Client: The site on ankyrin repeat and SOCS box protein 8 mixes leucines and prolines with polar and positively charged side chains. How does a small helical binder cover such a surface without burying groups that need water? The sequences are these.

Target: MVQTQMLWMATEIPHFTGQPFKNNAECVRALLESGASVNALDYNNDTPLSWAAMKGNLESVSILLDYGAEVRVINLIGQTPISRLVALLVRGLGTEKEDSCFELLHRAVGHFELRKNGTMPREVARDPQLCEKLTVLCSAPGTLKTLARYAVRRSLGLQYLPDAVKGLPLPASLKEYLLLLE

Starting minibinder: SEAERRRAKRERLLREAAKIVFELFALGDVGKKDPEERKEFERRAPIFERNAAELQRVLEEAAKQ

Consultant: That depends on both shape and chemistry. Every structure and effect discussed here is a model's prediction, untested by experiment. Residues numbered above 100 are the target's, and the rest are the binder's. Each mutant is compared with the working design, the best so far.

Client: Phe25, in the binder's first helix, lies against Lys145, Ala148, Arg149, Leu174, Tyr177 and Leu178. How would glutamine in place of Phe25 change the interaction?

Consultant: It is predicted to weaken it greatly. No reliable binding arrangement emerges, probably because a polar amide cannot fill this largely greasy pocket as the ring does.

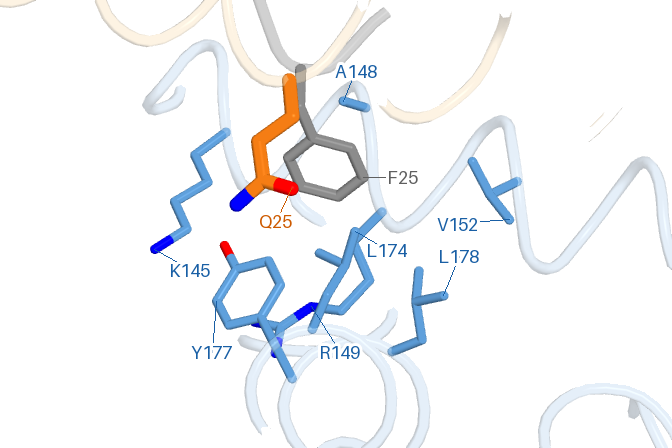
Glutamine in place of Phe25, laid onto the earlier pose near Ala148, Leu174 and Tyr177, with the old side chain gray, the new one orange and target residues blue. Each close-up shows one of several predicted models, with close polar atoms joined by dashes; the text counts only contacts that most of the models share.

Client: Take tyrosine in place of that same Phe25, with serine in place of Gln56, which touches Ser155 from the second helix. Does binding rise?

Consultant: No, predicted binding falls sharply, and the docking is uncertain. The added hydroxyl may be unwelcome in the pocket, but either replacement could be responsible.

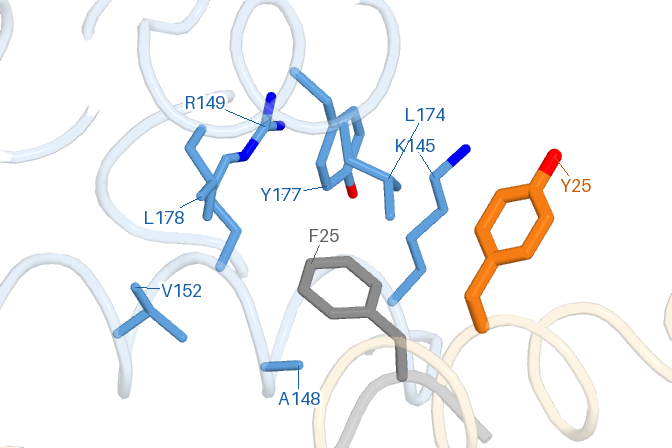
Tyrosine in place of Phe25, with the target's Lys145, Arg149, Leu174 and Tyr177.

Client: Gly28, in the loop, only grazes Leu144 and Lys145. What affinity change is expected with tyrosine in place of Gly28?

Consultant: A decrease is expected. The ring does rest against both residues, so the contacts don't explain it. The loop may need glycine's backbone freedom.

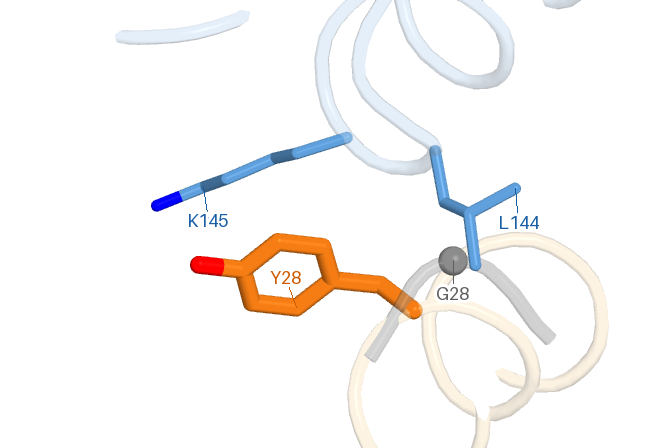
Tyrosine in place of Gly28, beside the target's Leu144 and Lys145.

Client: Which way does affinity move with glutamate in place of Phe25, whose pocket includes Lys145 and Arg149?

Consultant: Steeply downward in the prediction, with no convincing complex. Nearby positive charges apparently cannot pay for losing the ring and putting a carboxylate among leucines.

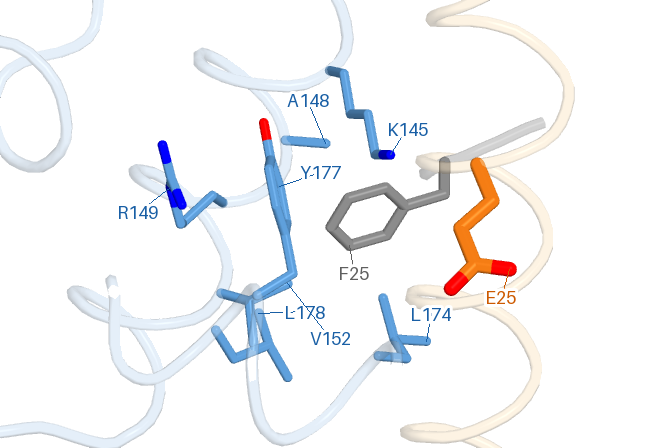
Glutamate in place of Phe25, laid onto the earlier pose near Lys145, Arg149 and Leu178.

Client: Leu55, in the second helix, meets Val152 and Ser155. Briefly, what does arginine in place of Leu55 do to binding?

Consultant: It impairs predicted binding severely and leaves the binder's placement unresolved. A long, charged side chain is probably a poor cover for Val152.

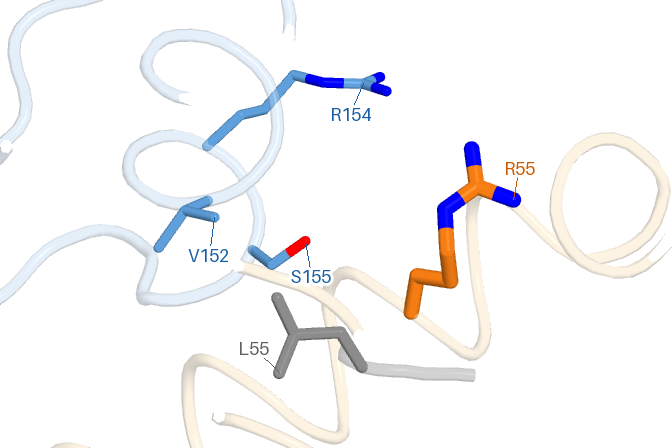
Arginine in place of Leu55, laid onto the earlier pose near Val152, Arg154 and Ser155.

Client: Val21, in the first helix, touches Val152 and Leu170. How would tryptophan in place of Val21 alter the interaction?

Consultant: It would weaken it greatly, according to the model, which finds no trustworthy fit. The rigid double ring is likely too bulky here.

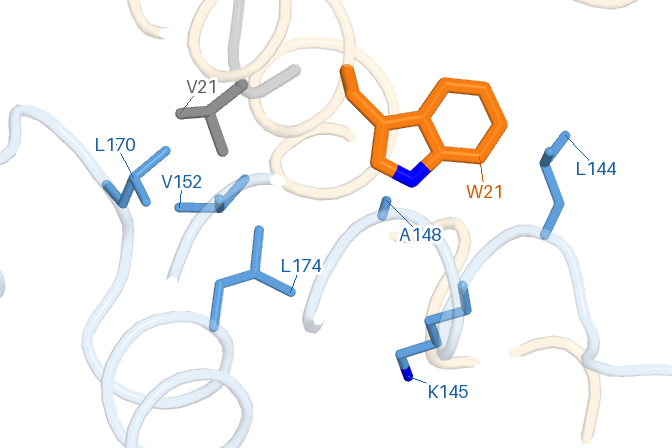
Tryptophan in place of Val21, with the target's Val152, Leu170 and Leu174.

Client: On that helix, Leu14 skims Gly167, Leu168 and Pro169, while Ala18 sits against Pro169. Does binding rise with alanine in place of Leu14 and valine in place of Ala18?

Consultant: No, computed binding drops a long way, without a dependable pose. Valine may crowd Pro169, or losing the leucine may loosen this end of the interface. The mutant cannot separate the two.

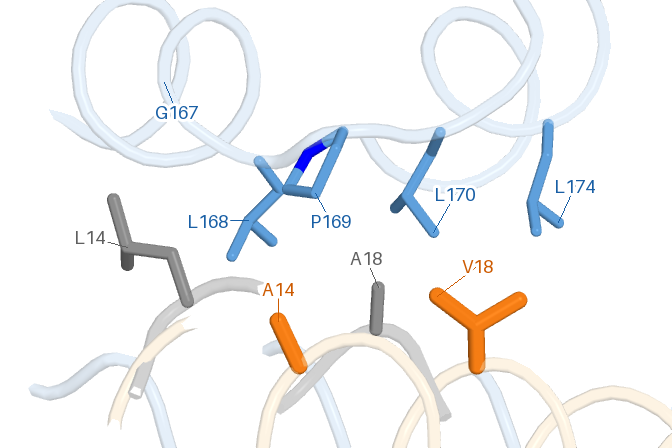
Alanine in place of Leu14 and valine in place of Ala18, laid onto the earlier pose near Leu168 and Pro169.

Client: What affinity change do you expect from leucine in place of Val21, the residue against Val152 and Leu170?

Consultant: A large predicted increase, so this becomes the working design. Leucine keeps both contacts and reaches Leu174, apparently filling spare room without tryptophan's bulk. In the binder's loop, Asp29 also gains a hydrogen bond to Thr143 and settles against it and Lys145.

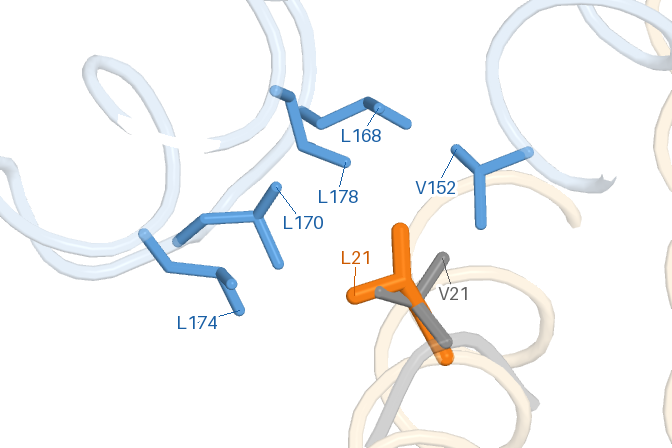
Leucine in place of Val21, among the target's Val152, Leu170 and Leu174.

Client: Lys32, in the loop, leans on Pro141. Where does affinity go with leucine in place of Lys32?

Consultant: Far downward, by prediction. Leucine still touches Pro141, so the contacts offer no explanation.

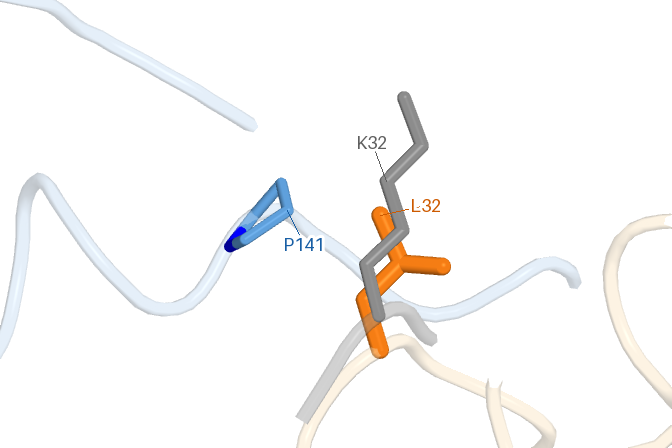
Leucine in place of Lys32, next to the target's Pro141.

Client: Asp29 has that hydrogen bond to Thr143 and lies against Thr143 and Lys145. In short, glutamate in place of Asp29 and binding?

Consultant: It badly impairs modelled binding. Glutamate keeps the hydrogen bond and forms a salt bridge with Lys145, and the binder's Leu27 now touches Leu144, but the packing against Thr143 is lost. Perhaps the shorter aspartate seats the loop better, and an exposed salt bridge adds little.

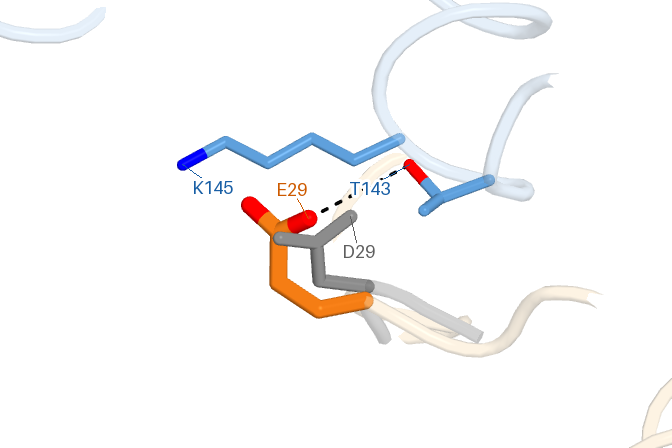
Glutamate in place of Asp29, with the target's Thr143 and Lys145.

Client: Phe22, in the first helix, covers Leu170, Pro171 and Leu174. How would lysine in place of Phe22, together with leucine in place of Lys32 beside Pro141, affect the interaction?

Consultant: The pair is predicted to strengthen it, and both replacements join the working design. Lys22 keeps only the Leu170 contact, Leu32 stays on Pro141, and Leu21 now reaches Leu178. Since Leu32 alone fares poorly, Lys22 appears to make the difference, although it is never tried by itself. Removing the ring may let the helix settle closer.

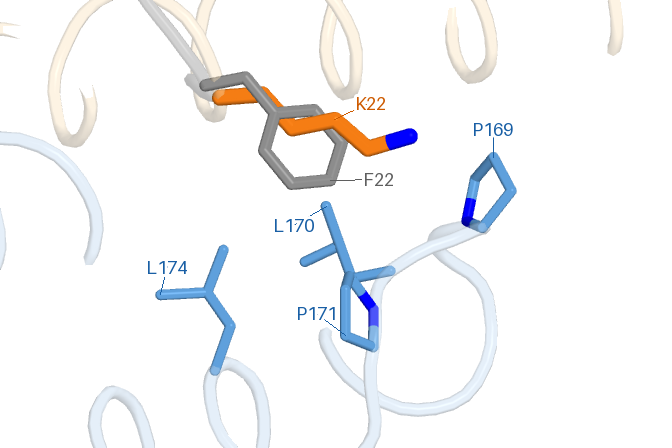
Lysine in place of Phe22, near the target's Pro169, Leu170, Pro171 and Leu174.

Client: Leu21 now touches Val152, Leu170, Leu174 and Leu178, while Phe41, in the second helix, meets Leu144 and Leu147. Does binding rise with phenylalanine in place of Leu21 and alanine in place of Phe41?

Consultant: No, it falls heavily in the model, and no credible arrangement appears. A ring at 21 may crowd the site, as tryptophan seems to, but uncovering the target's two leucines could hurt as much.

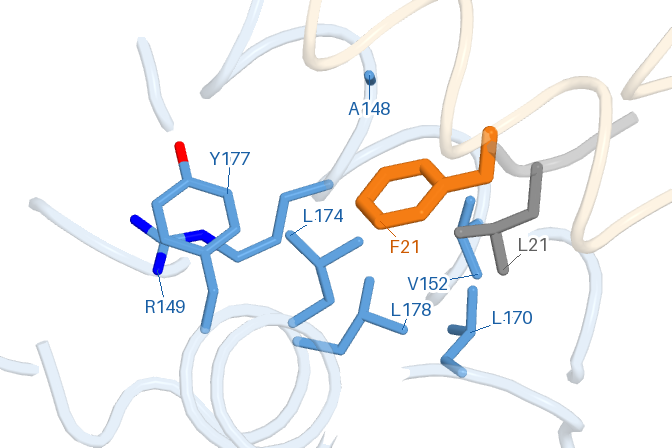
Phenylalanine in place of Leu21, with the target's Val152, Leu170, Leu174 and Leu178.

Client: Ala18 rests on Pro169 and Leu170, and Leu55 on Val152. What is the expected affinity change for leucine in place of Ala18 with lysine in place of Leu55?

Consultant: A large decrease is expected. The binder adopts a different pose, with Leu18 against Val152 and Leu170, and Lys55 over by Leu144. Extra bulk at 18, charge at 55, or both may disfavor the earlier arrangement.

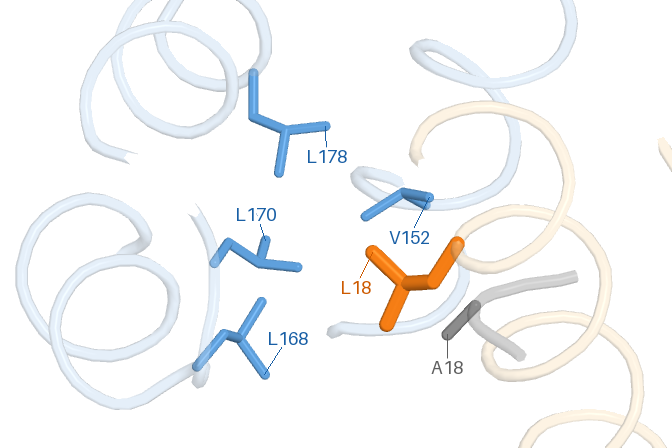
Leucine in place of Ala18, with the old binder laid onto the new pose near Val152 and Leu170.

Client: Which direction does affinity take with methionine in place of Leu21, in its patch of Val152, Leu170, Leu174 and Leu178?

Consultant: Upward in the prediction, and Met21 enters the working design. It keeps Val152 and Leu170, trading the other two for Leu168, while Leu55 regains Ser155. A flexible, unbranched chain may follow this surface more comfortably.

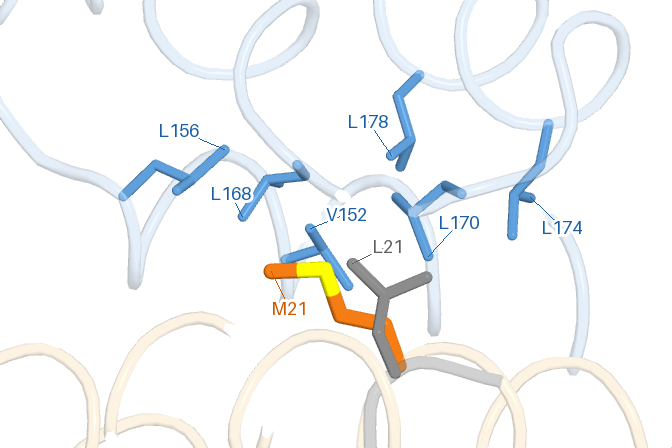
Methionine in place of Leu21, among the target's Val152, Leu168 and Leu170.

Client: On the second helix, Phe48 covers Leu144, Leu147 and Ala148, and Leu55 touches Val152 and Ser155. Briefly, what do alanine in place of Phe48 and phenylalanine in place of Leu55 do to binding?

Consultant: They impair predicted binding greatly. Ala48 retains only Leu144, while Phe55 keeps leucine's partners. Met21 shifts from Leu168 to Leu178, Lys22 picks up Pro171, and the binder's Leu24 meets Ala148. Lost cover at 48 is a plausible cause, though the ring at 55 may contribute.

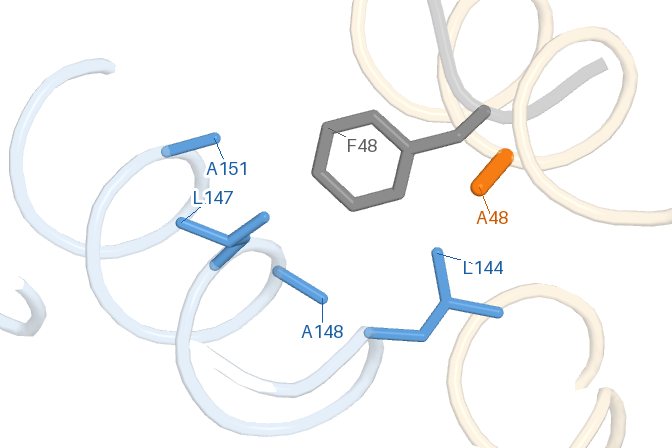
Alanine in place of Phe48, facing the target's Leu144, Leu147 and Ala148.

Client: Which design is best overall?

Consultant: The one carrying Met21, Lys22 and Leu32. It is predicted to bind far better than the start, with a confidently modelled interface.

Final sequence: SEAERRRAKRERLLREAAKIMKELFALGDVGLKDPEERKEFERRAPIFERNAAELQRVLEEAAKQ

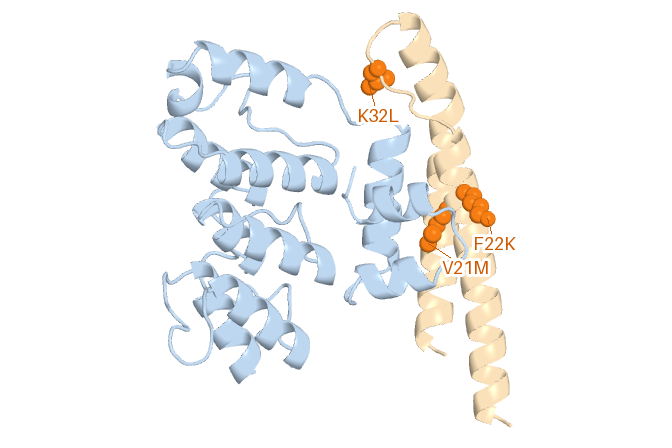
The final complex, with the target pale blue, the binder pale orange and side chains that differ from the start as orange spheres.

Client: So what does this target want from a binder?

Consultant: The predictions favor a nonpolar core of well-matched sizes. Phenylalanine at 25 fills the pocket around Ala148, Leu174 and Tyr177. Position 21 prefers a medium, flexible, greasy chain against Val152 and Leu170, with methionine ahead of leucine and leucine ahead of valine. Leu55 covers Val152, and Phe41 and Phe48 cover Leu144 and Leu147, though those two rings are only changed alongside other replacements.

At the edges, the models favor glycine at 28 and a short aspartate at 29, hydrogen-bonded to Thr143. Lysine suits 22, at least in company with Leu32, and in the final model it hydrogen-bonds to the backbone of Pro169.

They argue against polar or charged groups at 25, positive charge at 55, large rings at 21 and, less certainly, anything bigger than alanine at 18. An added contact or salt bridge does not by itself mean better predicted binding.